# A nanobody and its variants against a CYTH domain

A glutamate on a helix of the target, a CYTH domain-containing protein from Bacillales, lay where two loops of a nanobody met. Its acidic side chain could both accept hydrogen bonds and pair with a positive charge. All structures and binding outcomes described here were computed predictions, not measurements.

Target sequence: MSQEIEIEFKNLLTKDEYLKLKNTYTNHKMITQENHYFDTPFFHLKDMGSALRIREKSYGFQLTLKQPVKEGILETHQKLTPSEAKDMLENGGLIAGEVSDLLVKAGIPIQEIIHFGSLKTDRIEVPLGNNLLVLDHSKYLNKEDFEMEFEVKDRIEGESIFKKLLSNYKIPVRKTDNKIKRFYQEKIRQAT

Starting nanobody: EVQLVESGGGVVQPGRSLRLSCAASGFTFSKYLMHWVRQAPGKGLEWIGNINKRGTKVYNPSLKSLVTISRDDSTNTLYLQMNSLRAEDTAIYYCARRGYVFFEFNLFGFTYWGKGTLVTVSS

Predicted complex (target, then binder):
């Protein structure tokens, strides 16, 4: 369990752009994961720019709170047992721990938190020096999208490398919302 | 096996009140978040609200002035009180609970439903 600050850049990809990058990095494993998103029915976390998820992998469950900070995204992680994850998915609320404490301190009505949707991602991670290139193929709400993320240690140097990477593959810069926001947008679009 | 059985539906005049019940069995009712949902003729499902194990209630904002959800854990019964009923409240009303199975498909909807109880609001 710990907190960390992630600095990352992200860009939506077309299918052709994704396949080109995937074919460049063929020696890297693809790992399937499912993100289960939580908020109150009134979207209190969304309104403060935060996100709460359980990430399910074949080997475990991890609760993560993401909060915006000046230098990036503050991530607070908490491992869950299968029984704790099942309880949150079925019954909402929060398991005791640092994530719960942070949300209570922020004034979030944690008893109202429920699972509101899930997003399945096939992820390829490519170490590039001290940085990490991530290629994501995500499926949710009968939609799919493709995305690259670039996790870095230094914002200025990382941004320069990221822009050069986009230029090398002739990928235009695209303002890219995070996965949970894209999920929200699609859920709203399908309701109209 | 999980069972949810709704009752209390029927034909009522506009402006009247009606209380629906949901009898639960096959699981530890007192530990579960419970939901009410309805489906009007020819329409999709509409979430009404929920109540957690501690009695905290959350309502669909468009309905919150018209409904009250309660539970009695000693009788494993969920209730929906509806007031000032209108013709557009004509629907089949369901109680529901979520279920999760590890390492399978997502759980976008409710896994366990009752058969529903029909409420018809007409003059």
């Amino acid at each position: 369990m710990s907190q960390e600050i992630e600095i990352e850049f992200k860009n939506l990809l077309t299918k052709d752009e994704y396949l080109k990058l995937k074919n460049t990095y063929t020696n890297h494993k693809m790992i399937t994961q499912e993100n289960h998103y939580f908020d109150t029915p009134f979207f209190h976390l969304k309104d403060m720019g935060s996100a709460l998820r359980i990430r399910e992998k074949s080997y475990g469950f991890q609760l993560t709170l993401k909060q915006p900070v000046k230098e990036g995204i503050l991530e607070t992680h908490q491992k869950l047992t299968p029984s704790e994850a099942k309880d949150m998915l079925e019954n909402g609320g929060l398991i005791a721990g640092e994530v719960s404490d942070l949300l209570v301190k922020a004034g979030i009505p944690i008893q109202e938190i429920i699972h509101f949707g899930s997003l399945k991602t096939d992820r390829i991670e490519v170490p590039l020096g001290n940085n990490l290139l991530v290629l994501d193929h995500s499926k949710y709400l009968n939609k799919e999208d493709f995305e690259m993320e670039f996790e870095v240690k230094d914002r200025i140097e990382g941004e320069s490398i990221f822009k050069k990477l986009l230029s090398n593959y002739k990928i235009p810069v695209r303002k890219t919302d995070n996965k949970i926001k894209r999920f929200y947008q699609e859920k709203i679009r399908q309701a109209t | 096996e999980v069972q949810l059985v709704e009752s209390g539906g029927g034909v009522v005049q506009p402006g009247r009140s009606l209380r629906l019940s949901c009898a639960a069995s096959g699981f530890t009712f007192s530990k579960y978040l419970m939901h009410w949902v309805r489906q009007a003729p020819g329409k999709g499902l509409e979430w009404i609200g929920n109540i957690n194990k501690r009695g905290t209630k959350v309502y669909n904002p468009s309905l919150k002035s018209l409904v009250t959800i309660s539970r009695d854990d000693s009788t494993n019964t969920l209730y929906l009180q509806m007031n000032s009923l209108r013709a557009e409240d004509t629907a089949i009303y369901y109680c529901a609970r979520r279920g999760y199975v590890f390492f399978e498909f997502n759980l976008f909807g409710f896994t366990y439903w009752g058969k529903g109880t029909l409420v018809t609001v007409s003059s």

Numbering runs sequentially along each chain and follows no antibody scheme. The glutamate, target E90, formed a hydrogen bond with binder Y32 in CDR1 and a salt bridge with binder R97 in CDR3. CDR2 and the framework covered target P41, F42, Q111 and E112. Each variant was compared with its parent, the best design up to that point.

## V to L at position 58

When V to L at position 58 was applied, predicted binding weakened sharply. This CDR2 valine had rested against target P41, F42 and E112, whereas the leucine variant could not be placed reliably. Leucine is also hydrophobic but reaches farther, and the patch may have lacked room for it.

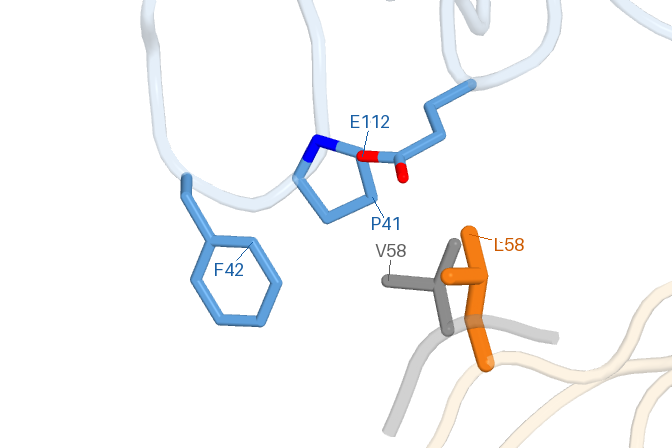
V to L at position 58, with the old side chain gray, the new one orange, and target P41, F42 and E112 blue. Here and below, any dashes link polar atoms that lie close in one sampled model; only those that persist from model to model count as bonds in the text.

## K to I at position 57 and F to L at position 102

Carrying K to I at position 57 and F to L at position 102, the nanobody was predicted to bind more strongly, and it became the parent. Neither residue at CDR2 position 57 touched the target consistently. In CDR3, leucine kept the phenylalanine's contacts with target F61, P82 and K86, all of which offer nonpolar surface. The contacts did not explain the gain, and neither mutation could be credited alone.

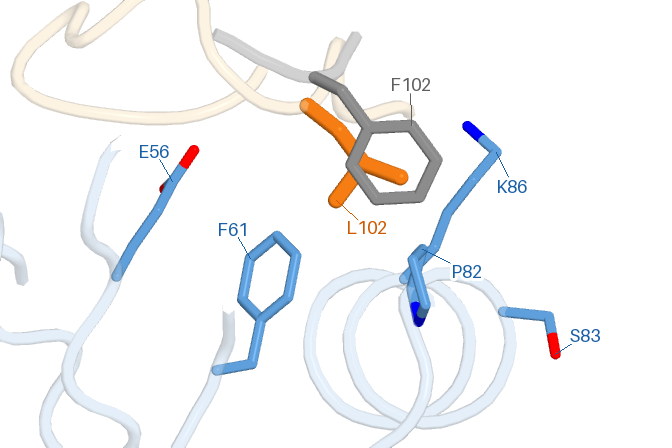
F to L at position 102, beside target F61, P82 and K86.

## R to H at position 54 and R to K at position 98

Against the target, R to H at position 54 with R to K at position 98 made for a worse predicted binder. In CDR2, histidine only grazed target Q111, where arginine had packed. In CDR3, lysine kept the contacts with target E90 and H115 and added a hydrogen bond to the H115 backbone. Elsewhere, binder N52 lost its bond to the backbone of target Q111, binder T56 left that residue, and binder Y100 lost its bond to target H36.

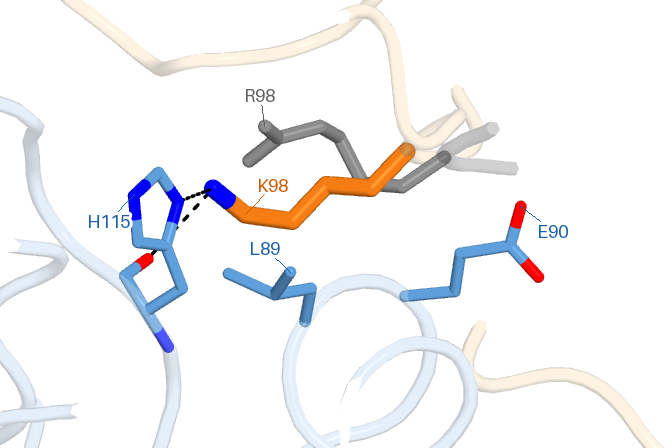
R to K at position 98, near target L89, E90 and H115.

## R to H at position 54

Alone, R to H at position 54 was computed to be favorable for binding and was carried forward. Packing against target Q111 again dwindled, and binder R98 lost its hydrogen bond to target H115, so the contacts left the improvement unexplained. The comparison did implicate the lysine at position 98 in the preceding setback.

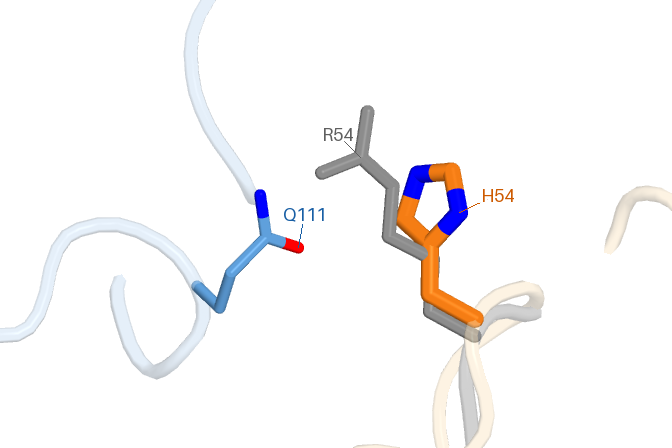
R to H at position 54, with target Q111.

## Y to R at position 59

After Y to R at position 59, the binder was expected to hold the target far more loosely than the parent did. Both CDR2 side chains merely brushed target F42. Some contacts formed elsewhere, but binder T56, Y100 and F105 lost interactions with target Q111, K86 and T32, respectively. The tyrosine may have supported the nanobody's own structure.

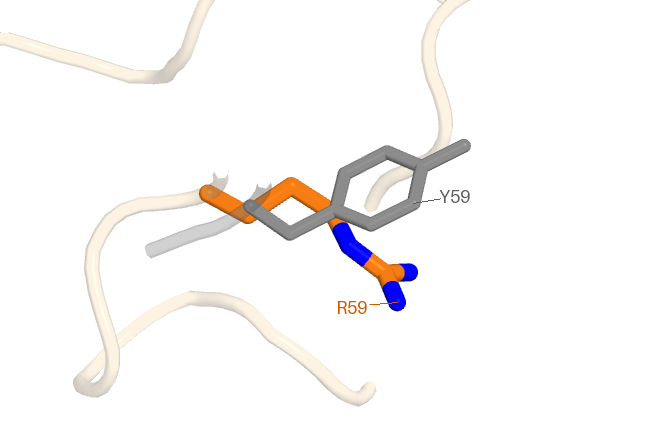
Y to R at position 59, with no target residue near enough to draw.

## Y to N at position 100

With Y to N at position 100, modelled binding weakened greatly, and no dependable complex emerged. In the parent, this CDR3 tyrosine hydrogen-bonded to target E34, H36 and E56, lay against H36 and L89, and made backbone hydrogen bonds with K86 and E90. Asparagine, though polar, was probably too short to span those partners.

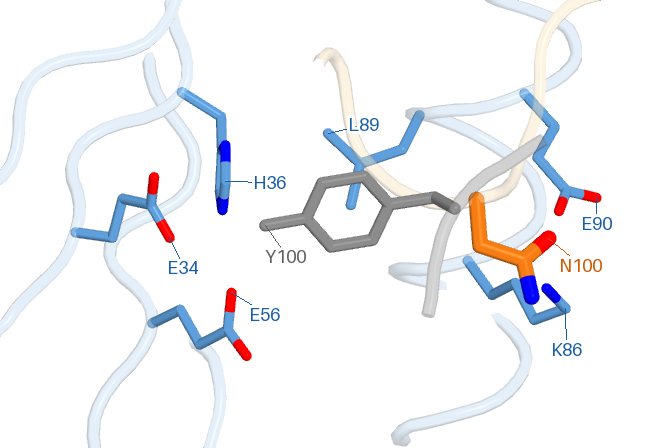
Y to N at position 100, overlaid on the parent's pose among target E34, H36, E56, K86, L89 and E90.

## Y to W at position 32

Carrying Y to W at position 32, the nanobody was predicted to be a much weaker binder. The tyrosine had hydrogen-bonded to target E90 and nestled against E90 and N91, while the variant's position was uncertain. Tryptophan's greater bulk and lack of a hydroxyl could each have spoiled this polar fit.

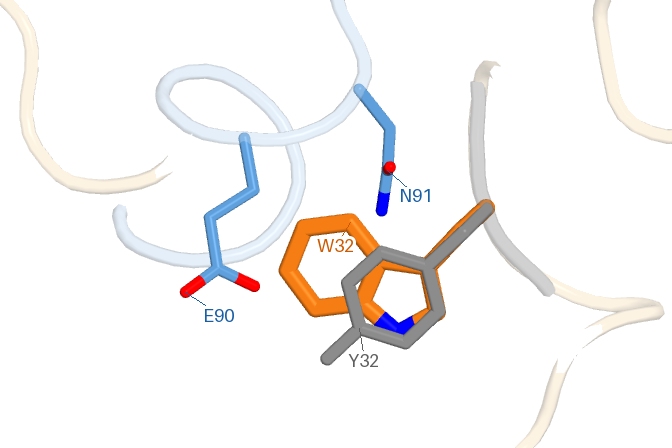
Y to W at position 32, overlaid on the parent's pose beside target E90 and N91.

## L to I at position 33

L to I at position 33 made for a far worse modelled binder, with no reliable placement on the target. The CDR1 leucine had engaged target N91 through both packing and a backbone hydrogen bond. Isoleucine is the same size but branches nearer the backbone, which suggested that shape mattered here.

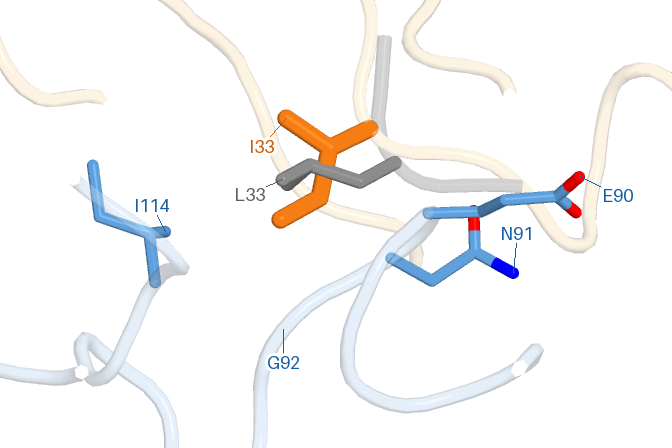
L to I at position 33, near target E90, N91, G92 and I114.

## F to H at position 103

F to H at position 103 was predicted to be highly unfavorable for binding. The CDR3 phenylalanine had lain against target S58 and F61, with a backbone hydrogen bond to E56. The variant gave no trustworthy complex, perhaps because a smaller, more polar ring was a poor partner for target F61.

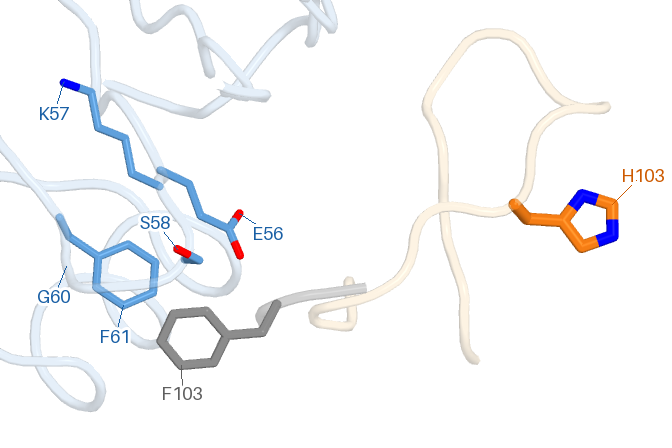
F to H at position 103, overlaid on the parent's pose near target E56, S58 and F61.

## F to L at position 105

After F to L at position 105, the binder's computed hold was much looser than the parent's. The CDR3 ring had covered target T32, Q33, E34, E56 and K57, whereas leucine made no lasting contact. Binder F103 also left target S58, and new bonds from binder R98 to target H115 did not compensate. These strands seemed to suit a broad, flat side chain.

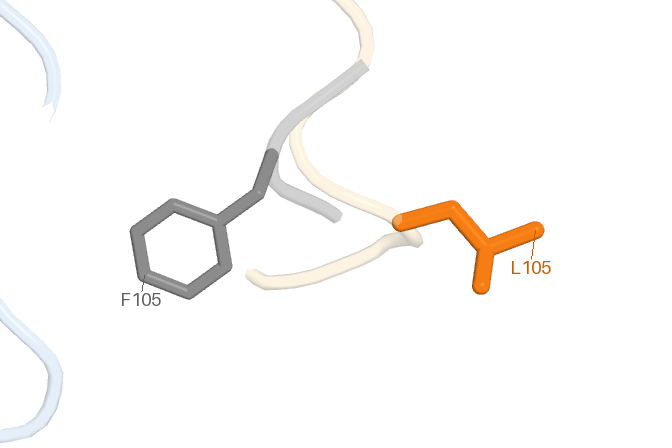
F to L at position 105, with the parent overlaid on the new pose and no target residue near enough to draw.

## L to M at position 102

When L to M at position 102 was applied, predicted binding fell steeply. Methionine still touched target F61 but gave up P82 and K86. Nearby, binder Y100 lost its backbone bond with target K86, and binder F103 left target S58. A flexible, unbranched chain may have filled this site less well than leucine or phenylalanine had.

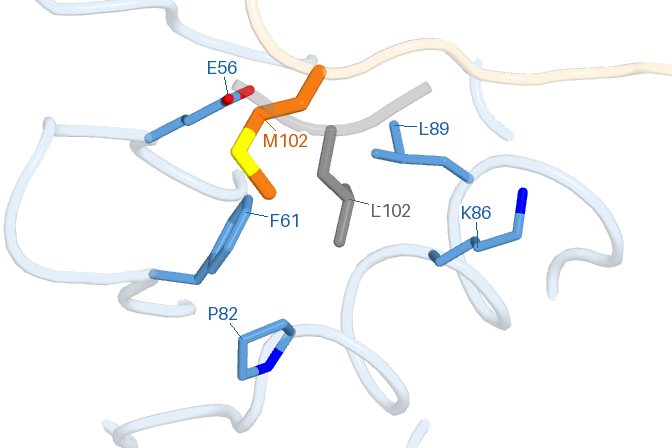
L to M at position 102, beside target F61, P82 and K86.

## F to T at position 103

Carrying F to T at position 103, the nanobody was expected to bind far more weakly. The parent's contacts with target E56, S58 and F61 gave way to an uncertain arrangement. Together with the histidine variant, this pointed to a need for a large nonpolar side chain.

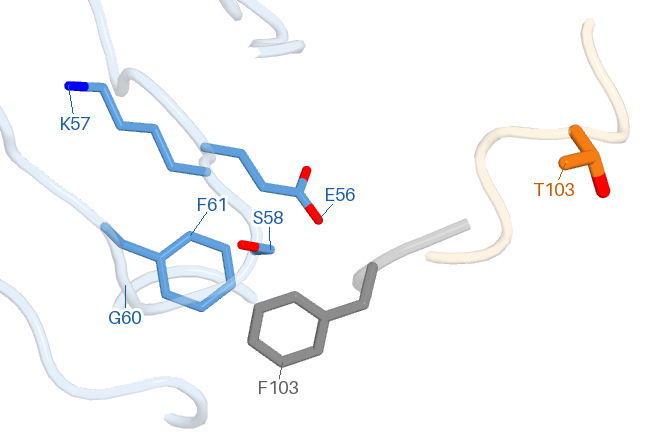
F to T at position 103, overlaid on the parent's pose near target E56, S58 and F61.

## L to Q at position 33 and T to Y at position 56

Against the target, L to Q at position 33 with T to Y at position 56 made for a much worse predicted binder. The leucine had touched target N91 and the CDR2 threonine target Q111, but the variant could not be positioned with confidence. Added polarity at 33, added bulk at 56, or both could have been responsible.

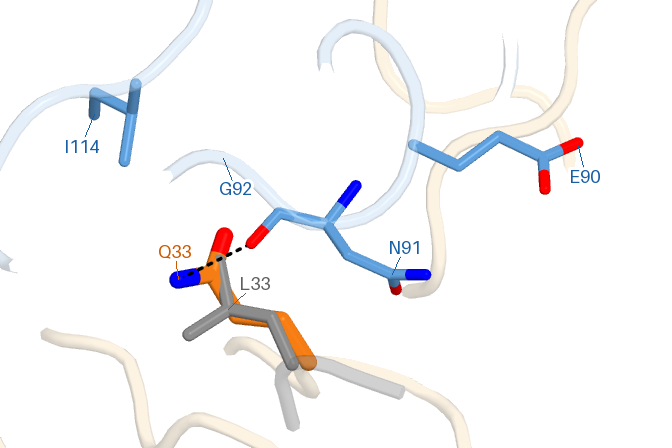
L to Q at position 33, near target E90, N91, G92 and I114.

## L to R at position 33

L to R at position 33 was strongly unfavorable for modelled binding and left no convincing complex. A long, charged side chain probably could not reproduce leucine's fit against target N91. Every replacement tried here was consistent with a narrow preference for leucine's shape.

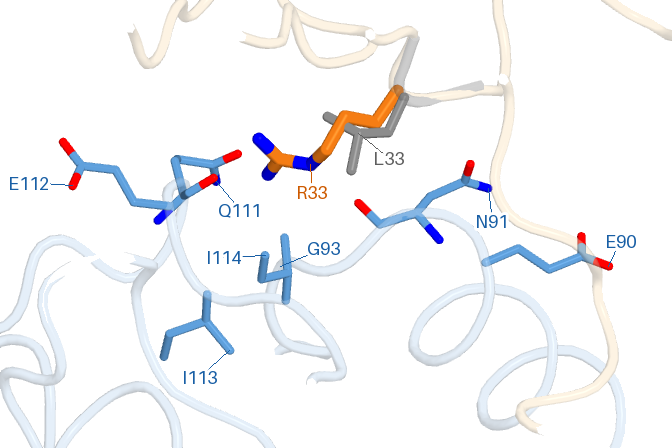
L to R at position 33, overlaid on the parent's pose near target E90, N91, Q111 and I114.

## E to R at position 104

After E to R at position 104, the binder was predicted to hold on more tightly, and this variant became the parent. Both CDR3 side chains only skimmed target E56, so no new contact accounted for the gain. Replacing a negative charge with a positive one near that glutamate may have turned repulsion into attraction.

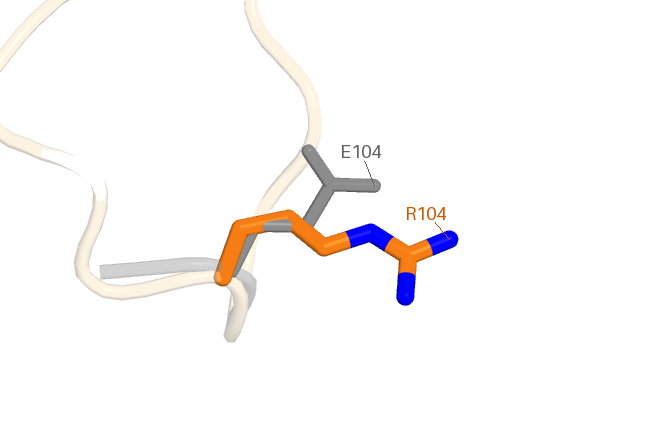
E to R at position 104, with no target residue near enough to draw.

## R to Q at position 98

With R to Q at position 98, computed binding weakened severely. Glutamine kept the packing against target E90 and bonded to the H115 backbone, but the nanobody shifted. Binder T56 and V58 left target Q111 and P41, respectively, and binder Y100 lost its backbone bond with target K86. Since lysine had also appeared harmful, arginine's reach and flat tip may have mattered along with its charge.

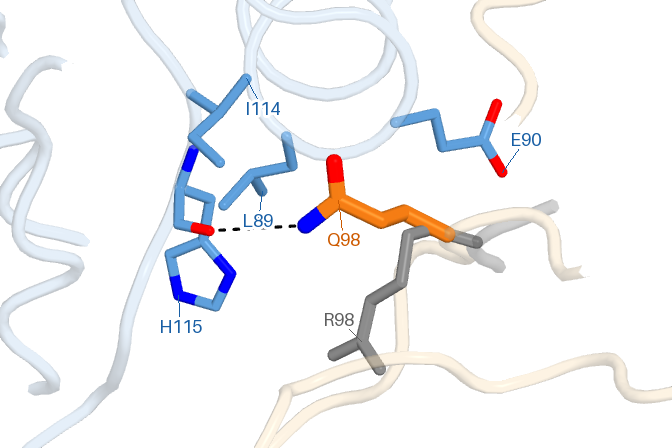
R to Q at position 98, near target L89, E90, I114 and H115.

## The resulting design and the target's preferences

The best design combined R to H at position 54, K to I at position 57, F to L at position 102 and E to R at position 104. It was predicted to bind far better than the starting nanobody, with a confidently modelled interface.

Final nanobody: EVQLVESGGGVVQPGRSLRLSCAASGFTFSKYLMHWVRQAPGKGLEWIGNINKHGTIVYNPSLKSLVTISRDDSTNTLYLQMNSLRAEDTAIYYCARRGYVLFRFNLFGFTYWGKGTLVTVSS

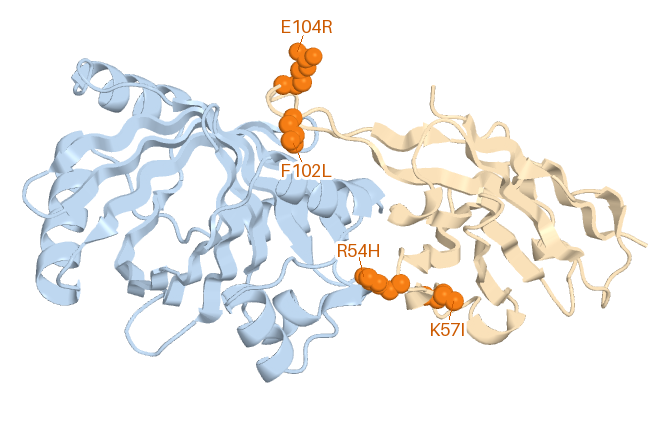
The whole final complex, with the target pale blue, the binder pale orange, and side chains that differ from the start as orange spheres.

At target E90 and N91, the predictions favored a binder with tyrosine at 32, leucine at 33 and arginine at 98, alongside the R97 salt bridge, which was never varied. In CDR3 they favored tyrosine at 100 against target L89, leucine over methionine at 102, and phenylalanines at 103 and 105, lying against target F61 and the neighboring strands. The patch at target P41 and F42 preferred a compact valine at binder position 58. At the margins, histidine at 54, tyrosine at 59 and arginine at 104 were favored despite little direct contact.

The predictions argued against extra bulk at binder positions 32 and 58, smaller replacements for the rings at 100, 103 and 105, and a negative charge at 104. They also cautioned against trusting a swap because it looked conservative, or because it added a hydrogen bond to target H115, a contact gained by several variants that ranked below their parents.